# Editing a nanobody against a HicB-like antitoxin domain

The nanobody covered a surface of the target, a HicB-like antitoxin domain-containing protein, where helix met strand. The helical part offered alanine, leucine and tyrosine side chains bordered by glutamates, with a phenylalanine in the adjoining loop, while the strand offered backbone groups for hydrogen bonding. All structures and binding effects described here, however plausible, were predicted rather than measured.

Target sequence: MSTFTAVLHKEDDTYVAECPEVGTVSQGKTIEEAVSNLKEATELYLEEFPLTKKKRAILTTFEVSSVATS

Starting nanobody: QVQLQESGGGTVQPGGSLKLSCSAAPEGTTIYQPMGWFRQAPGQEREFVAGIQWWNGDTYYADSVKGRFTISRDNAMNAVYLQMNSVKAEDTAVYYCAAIASYYSDSSYKPRLYWGQGTQVTVSS

Computed backbone of the complex, before any changes:
């Protein structure tokens, strides 16, 4: 069992999900659909394309200086 | 639906060079999916040749072609290329382009593996 990372954002009325470890991308009308499609895309990739190296995903946050009116 | 179209195949002498191209249709949508090249010689199973990660441009190669073949991409053309240098008789095969893609106009967005029709490369002495 291997755990992979999904990073999501919303574009208009769809969710876009990305897997940084392997570089796969998917979409869906819900978060659940987007993640399910990302899983399928990632499984297809791992099955058909030899993975030379799975990249480690490290998620972090940082603050930027706010601008008073922007 | 996604259609992959290869071009650039032909006959080349050992030690020569050849450049293959693959483009994906429909155009005008972002396809952020791995693309790659595979090949199949008569009586052999299809084998991986080279791949490129779309999001960062990282490339990877089968050991049999490392140092001789280079995969690259053109983001504006939604295309991928295979530069074959120092070719050997063992490189004779039908070369296939492959990609994992989904149709952004497809309400399901389910990803699928797509293959091109293939282009013949013949290395003859």
């Amino acid at each position: 069992m291997s755990t992979f990372t999904a990073v999501l954002h919303k574009e208009d009325d769809t969710y876009v999900a990305e897997c940084p470890e392997v570089g796969t991308v998917s979409q869906g009308k819900t978060i659940e659909e987007a993640v399910s499609n990302l899983k399928e895309a990632t499984e297809l990739y791992l099955e058909e394309f030899p993975l030379t190296k799975k990249k480690r995903a490290i998620l972090t946050t940082f603050e930027v200086s706010s601008v008073a009116t922007s | 639906q996604v259609q992959l179209q290869e071009s650039g195949g032909g006959t080349v002498q050992p030690g020569g060079s050849l450049k293959l191209s693959c483009s994906a249709a429909p155009e005008g949508t972002t396809i952020y999916q791995p693309m790659g090249w595979f090949r199949q010689a008569p009586g052999q199973e299809r084998e991986f040749v080279a791949g490129i990660q779309w999001w960062n441009g990282d490339t990877y190669y089968a050991d049999s072609v490392k140092g001789r073949f280079t995969i690259s991409r053109d983001n504006a053309m939604n295309a991928v290329y295979l530069q074959m240098n120092s070719v050997k008789a063992e490189d004779t095969a039908v070369y296939y382009c492959a990609a994992i893609a989904s149709y952004y106009s497809d309400s399901s967005y389910k990803p699928r593996l797509y293959w091109g029709q293939g282009t013949q490369v013949t290395v003859s002495s």

Residues were numbered sequentially along each chain, not by an antibody scheme. In the starting model, binder Ile100 in CDR3 lay against target Ala41, Leu44, Tyr45 and Phe49. Binder Gln33 in CDR1 hydrogen-bonded to the backbone of target Val25, and binder Asp58 in CDR2 formed a salt bridge with target Lys55. Each mutant was made from, and compared with, the best design so far, called the baseline.

## Alanine 98 to arginine and arginine 112 to serine

Predicted affinity decreased with these CDR3 edits. Binder Ala98 had only grazed target Phe49, as binder Arg112 had target Leu44, and the mutant could not be placed reliably. A long, charged side chain may have fitted poorly beside the aromatic ring, although neither edit was tested alone.

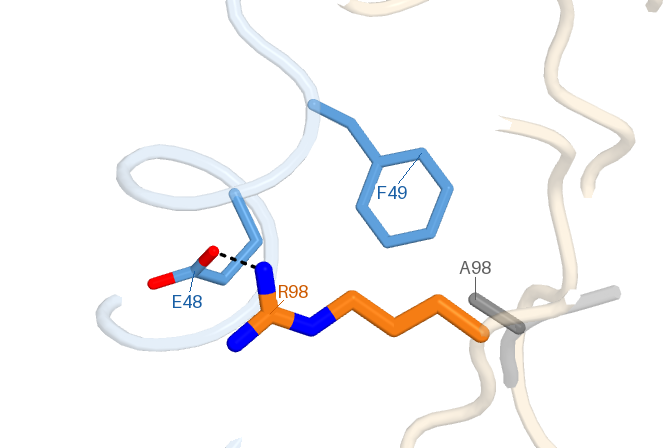
Alanine 98 to arginine near target Glu48 and Phe49, with the old side chain gray, the new one orange and target residues blue. These views use one predicted model apiece and draw its polar contacts as dashes; some don't hold up in repeat predictions, and the text doesn't count them.

## Glutamine 33 to leucine and proline 111 to asparagine

The calculation disfavored this mutant and gave it no dependable pose. Leucine's side chain could not reproduce the hydrogen bond from binder Gln33 to the target Val25 backbone. Asparagine put a polar group where binder Pro111 had rested on target Asn37, Glu40 and Ala41. Either change could have been responsible.

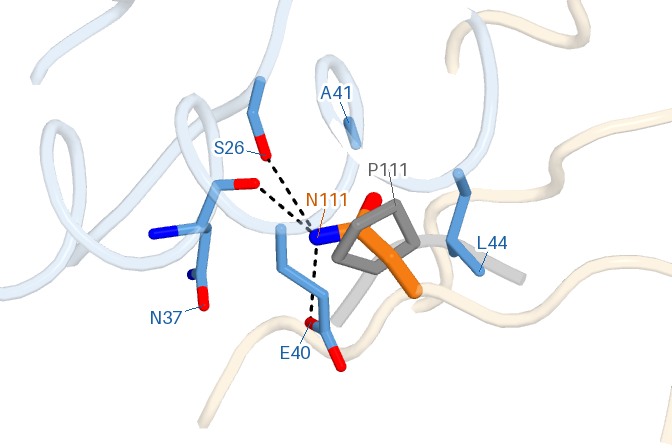
Proline 111 to asparagine, with target Asn37, Glu40, Ala41 and Leu44.

## Proline 34 to valine and proline 111 to alanine

Replacing both prolines increased predicted affinity, and the mutant became the baseline. In CDR1, binder Pro34 had contacted target Thr24 and Tyr45, whereas valine reached target Tyr45 and Phe49. Binder Ala111 stayed against target Glu40 and Ala41 and added a backbone hydrogen bond to that glutamate, plausibly because alanine has the amide hydrogen that proline lacks. Together the edits apparently outweighed several losses, including the salt bridge from binder Lys110 to target Glu40.

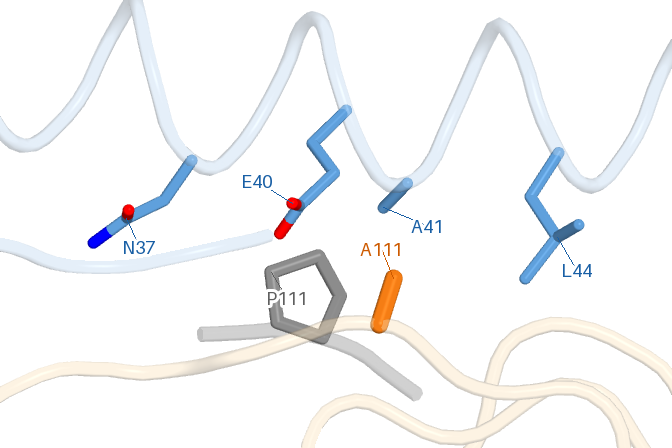
Proline 111 to alanine beside target Asn37, Glu40, Ala41 and Leu44.

## Methionine 35 to isoleucine and alanine 98 to valine

Predicted affinity was essentially unchanged, and the baseline stood. Binder Ile35 in CDR1 remained as marginal to target Phe49 as methionine had been, while binder Val98 made fuller contact with the ring. Lost hydrogen bonds to target Asn37, Glu40 and Tyr45 may have offset that gain.

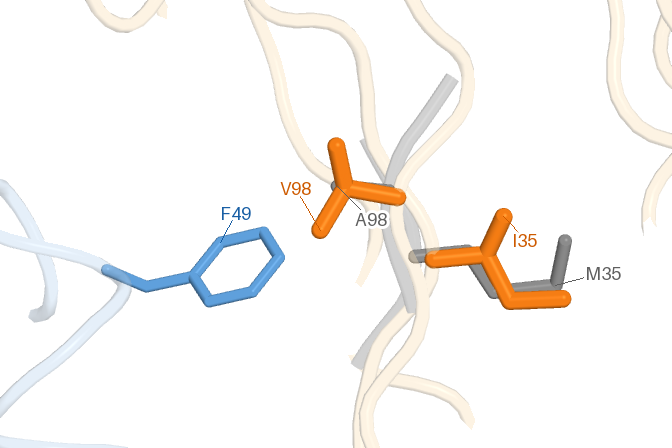
Alanine 98 to valine and methionine 35 to isoleucine, with target Phe49.

## Tyrosine 60 to arginine and isoleucine 100 to phenylalanine

This pair was predicted to destabilize the complex greatly. Binder Tyr60 in CDR2 had hydrogen-bonded to target Tyr45, and binder Ile100 had nestled among target Leu44, Tyr45, Glu48 and Phe49. No reliable structure emerged, but both edits altered partners of the same target tyrosine, and phenylalanine may have been too bulky.

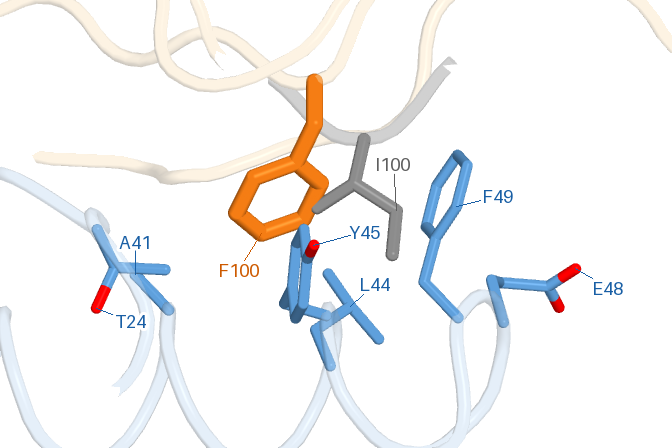
Isoleucine 100 to phenylalanine among target Leu44, Tyr45, Glu48 and Phe49.

## Glycine 36 to aspartate and leucine 113 to valine

By the model, this mutant was far less likely to bind. Binder Gly36 in CDR1 had sat at the edge of target Phe49, and binder Leu113 in CDR3 had leaned on target Glu48. Aspartate may have forced a charge into nonpolar surroundings while valine shortened a useful side chain, but the pose was too uncertain to tell.

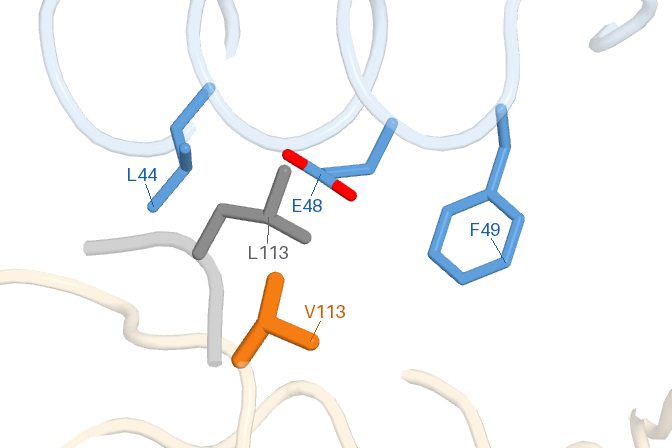
Leucine 113 to valine near target Leu44, Glu48 and Phe49.

## Isoleucine 100 to phenylalanine and tyrosine 109 to asparagine

These CDR3 edits were computed to be highly unfavorable, and no trustworthy pose resulted. Asparagine removed the ring of binder Tyr109, which had lain against target Gln27. A second large decline with phenylalanine at binder position 100 suggested crowding against the target's hydrophobic patch, though each came with another edit.

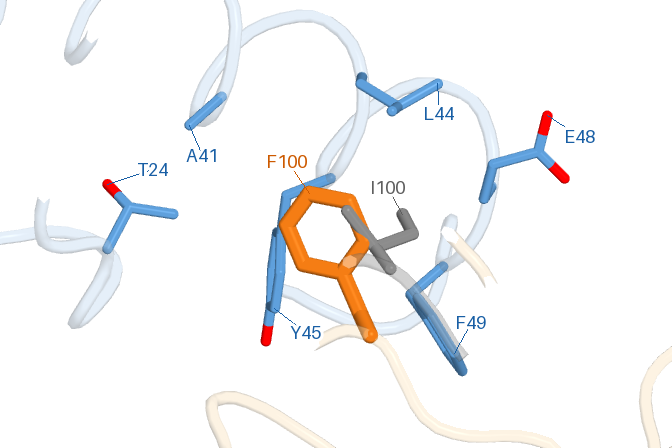
Isoleucine 100 to phenylalanine, with target Ala41, Leu44, Tyr45 and Phe49.

## Alanine 99 to aspartate and arginine 112 to valine

Predicted affinity fell sharply. Binder Ala99 and Arg112 had merely brushed target Phe49 and Leu44, respectively, and the mutant's placement was uncertain, so contacts did not explain the size of the effect. Both edits made CDR3 more negative, which may have suited the glutamate-rich helix poorly.

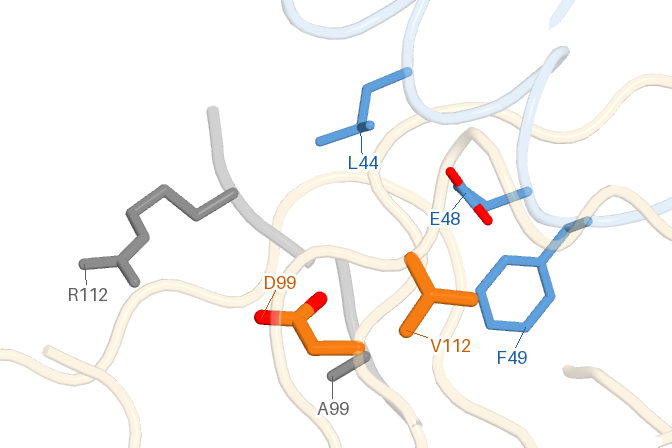
Arginine 112 to valine and alanine 99 to aspartate, laid onto the baseline pose near target Leu44, Glu48 and Phe49.

## Isoleucine 100 to glutamate and arginine 112 to valine

The calculation strongly disfavored this combination and left its binding mode unresolved. Glutamate introduced a carboxylate where binder Ile100 had met target Leu44, Tyr45, Glu48 and Phe49. Burying a charge beside another acid was probably costly, although the loss of binder Arg112 could also have contributed.

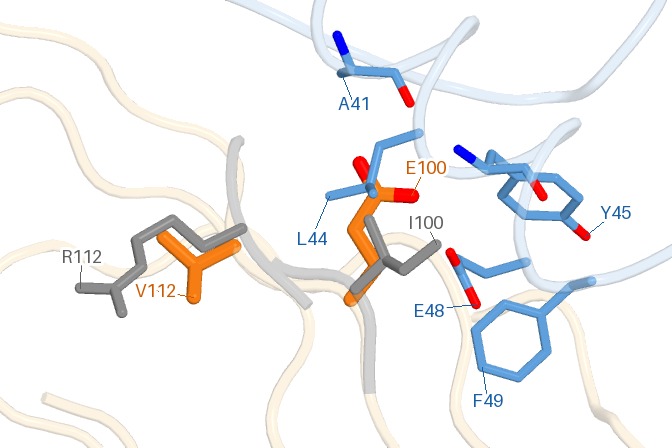
Isoleucine 100 to glutamate and arginine 112 to valine, with target Leu44, Tyr45, Glu48 and Phe49.

## Isoleucine 100 to valine and lysine 110 to histidine

Predicted affinity rose sharply, and both edits entered the baseline. Binder Val100 kept isoleucine's contacts with target Leu44, Tyr45 and Phe49 but not with Glu48. Binder His110, like the lysine, hardly reached target Glu40. Elsewhere, binder Ser108 gained a hydrogen bond to target Glu33, and binder Gln33 and Tyr109 met target Tyr45 and Asn37, respectively. The smaller valine may have let CDR3 settle more closely, but its share could not be separated from histidine's.

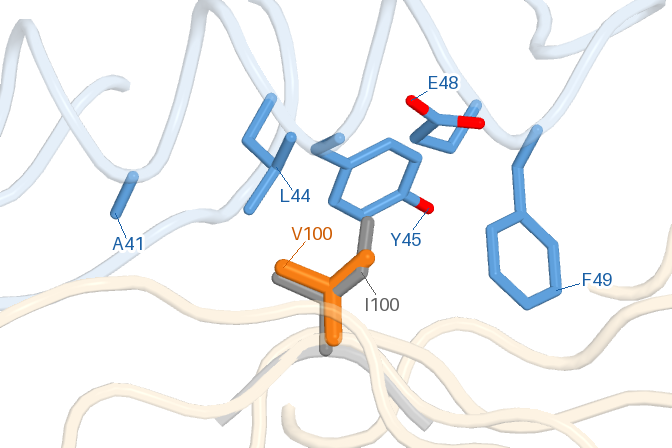
Isoleucine 100 to valine among target Ala41, Leu44, Tyr45, Glu48 and Phe49.

## Aspartate 58 to asparagine and tyrosine 109 to histidine

A large destabilization of the complex was predicted. Neutral binder Asn58 lost the salt bridge to target Lys55. Binder His109 hydrogen-bonded to target Asn37 but gave up tyrosine's contact with target Gln27, and binder Ser108 lost its hydrogen bonds to target Glu33 and Asn37. New contacts from binder Ile31 and Tyr104 to target Gln27 apparently did not compensate.

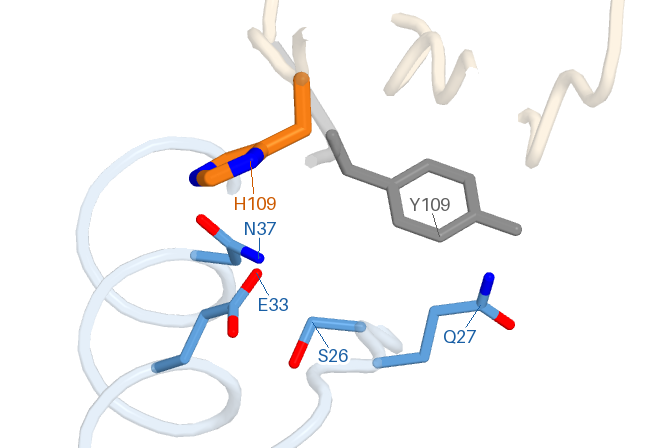
Tyrosine 109 to histidine near target Ser26, Gln27, Glu33 and Asn37.

## Glutamine 53 to threonine and tryptophan 55 to asparagine

These CDR2 edits were favored by the calculation and carried forward. Binder Thr53 kept glutamine's contacts with target Gly23 and Tyr45, and hydrogen-bonded to that tyrosine instead of the target Val22 backbone. Binder Asn55 lay against target Val25 as tryptophan had, suggesting that a large ring was unnecessary there.

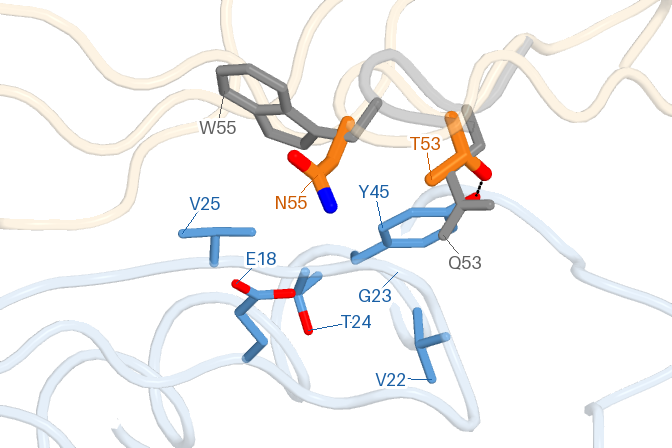
Glutamine 53 to threonine and tryptophan 55 to asparagine, with target Val22, Gly23, Val25 and Tyr45.

## Aspartate 58 to asparagine and alanine 99 to proline

The model rated this mutant much less likely to bind, and placed it differently. Binder Asp58 had paired with target Lys55 and binder Ala99 had skimmed target Phe49, but neither replacement held a steady contact. This second large decline with asparagine pointed to the salt bridge, although proline may also have distorted the base of CDR3.

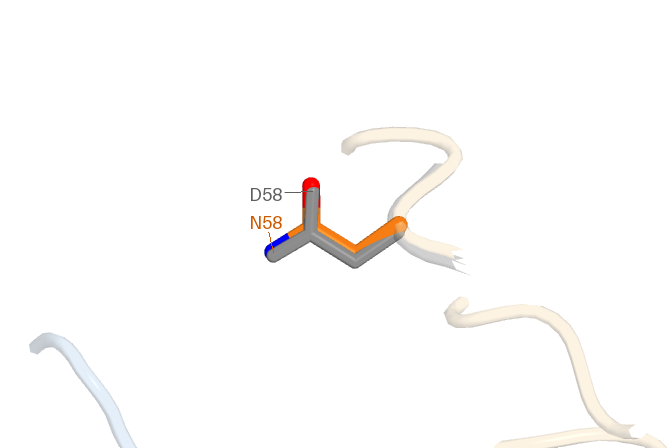
Aspartate 58 to asparagine, with the old binder laid onto the new pose and no target residue close enough to draw.

## Serine 108 to arginine and alanine 111 to glycine

The pair was computed to be unfavorable. Binder Arg108 traded serine's hydrogen bonds to target Glu33 and Asn37 for a salt bridge with target Glu40. Binder Gly111 kept the backbone hydrogen bond but lost alanine's packing against target Glu40, Ala41 and Leu44. The new charge pair seemingly could not repay those losses.

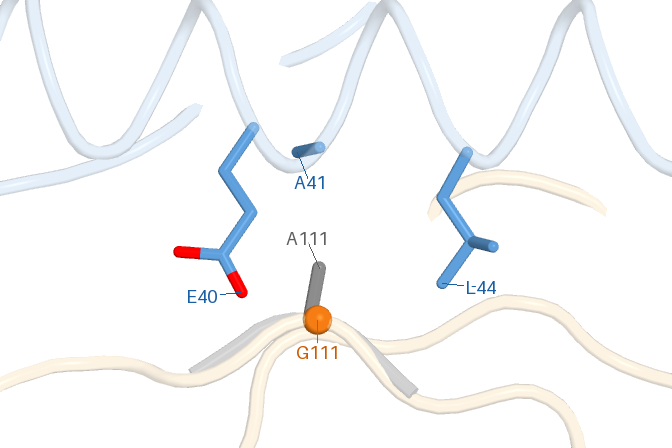
Alanine 111 to glycine beside target Glu40, Ala41 and Leu44.

## Serine 108 to aspartate and leucine 113 to proline

Here predicted affinity decreased. Binder Asp108 kept neither of serine's hydrogen bonds, perhaps because target Glu33 repelled it. Binder Pro113 touched target Leu44 in addition to leucine's partner, Glu48, but binder Tyr109 ceded target Gln27 to binder Tyr104, suggesting a shift in the loop.

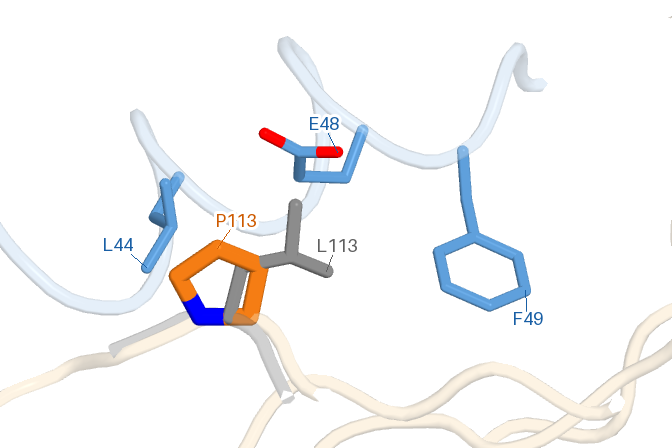
Leucine 113 to proline near target Leu44, Glu48 and Phe49.

## Serine 107 to arginine and histidine 110 to arginine

Adding two arginines to CDR3 was predicted to destabilize the complex. Binder Ser107 had made glancing contact with target Lys29 and Glu33, whereas arginine found no lasting partner. Binder Arg110 stayed as peripheral to target Glu40 as histidine had been. These small contact changes did not explain the decline.

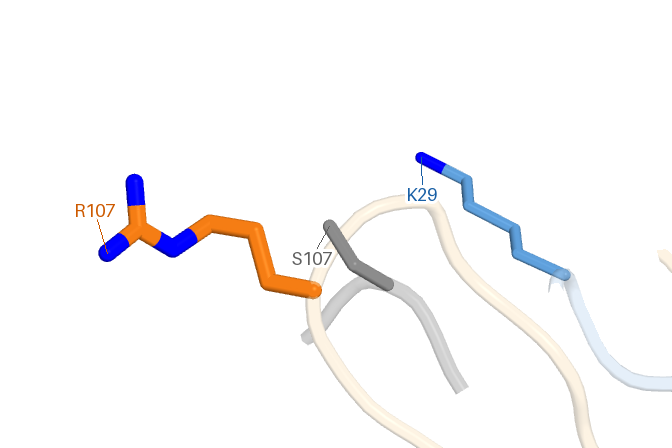
Serine 107 to arginine, with target Lys29.

## Valine 34 to methionine and serine 107 to aspartate

The calculation disfavored these edits. Binder Asp107 gained a salt bridge with target Lys29, and binder Met34 kept valine's contacts with target Tyr45 and Phe49. However, binder Tyr60 lost both its hydrogen bond and its packing with target Tyr45, possibly displaced by the longer methionine.

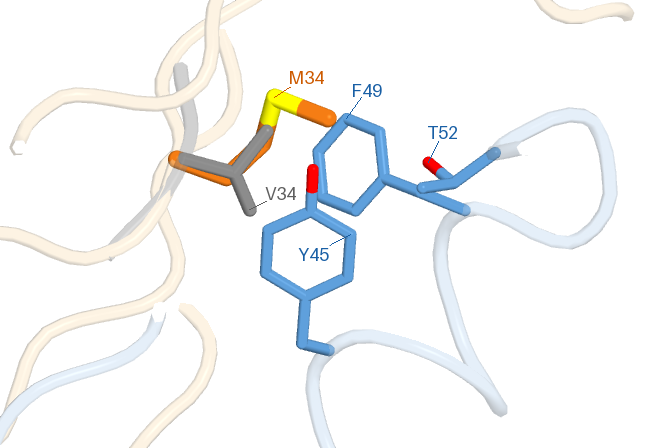
Valine 34 to methionine near target Tyr45, Phe49 and Thr52.

## The final design and the target's preferences

The best design combined proline 34 to valine, glutamine 53 to threonine, tryptophan 55 to asparagine, isoleucine 100 to valine, lysine 110 to histidine and proline 111 to alanine. The calculation strongly favored it over the start and modelled its interface with confidence.

Final nanobody: QVQLQESGGGTVQPGGSLKLSCSAAPEGTTIYQVMGWFRQAPGQEREFVAGITWNNGDTYYADSVKGRFTISRDNAMNAVYLQMNSVKAEDTAVYYCAAVASYYSDSSYHARLYWGQGTQVTVSS

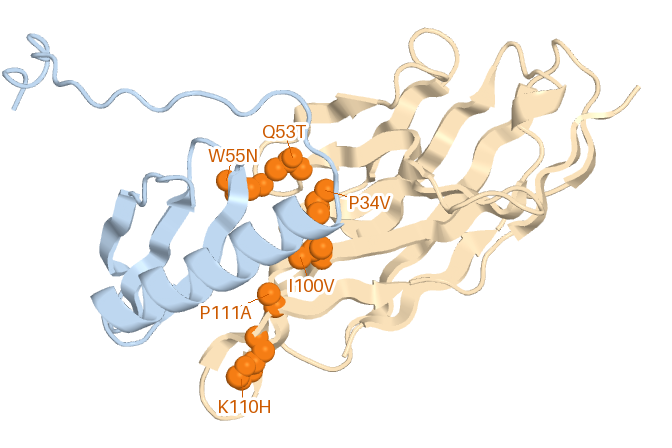
The final complex, with the target pale blue, the binder pale orange and side chains that differ from the start as orange spheres.

The predictions favored compact hydrophobic side chains against target Leu44, Tyr45 and Phe49, supplied by binder Val34 and Val100 and supported by framework Phe38 and Phe48. Around this core they favored specific polar pairs: binder Gln33 with the target Val25 backbone, binder Thr53 and Tyr60 with target Tyr45, and binder Asp58 with target Lys55. In CDR3, a small hydroxyl side chain at binder position 108 suited target Glu33 and Asn37, and binder Tyr109 spanned target Gln27 and Asn37. Binder Ala111 offered the helix both a backbone hydrogen bond and a methyl group.

Because the edits came in pairs, preferences at single positions remained inferences. Within that limit, the predictions argued against larger side chains at binder positions 34 and 100, against charges at binder positions 36, 98, 99, 100 and 108, and against giving up binder Asp58 or Arg112.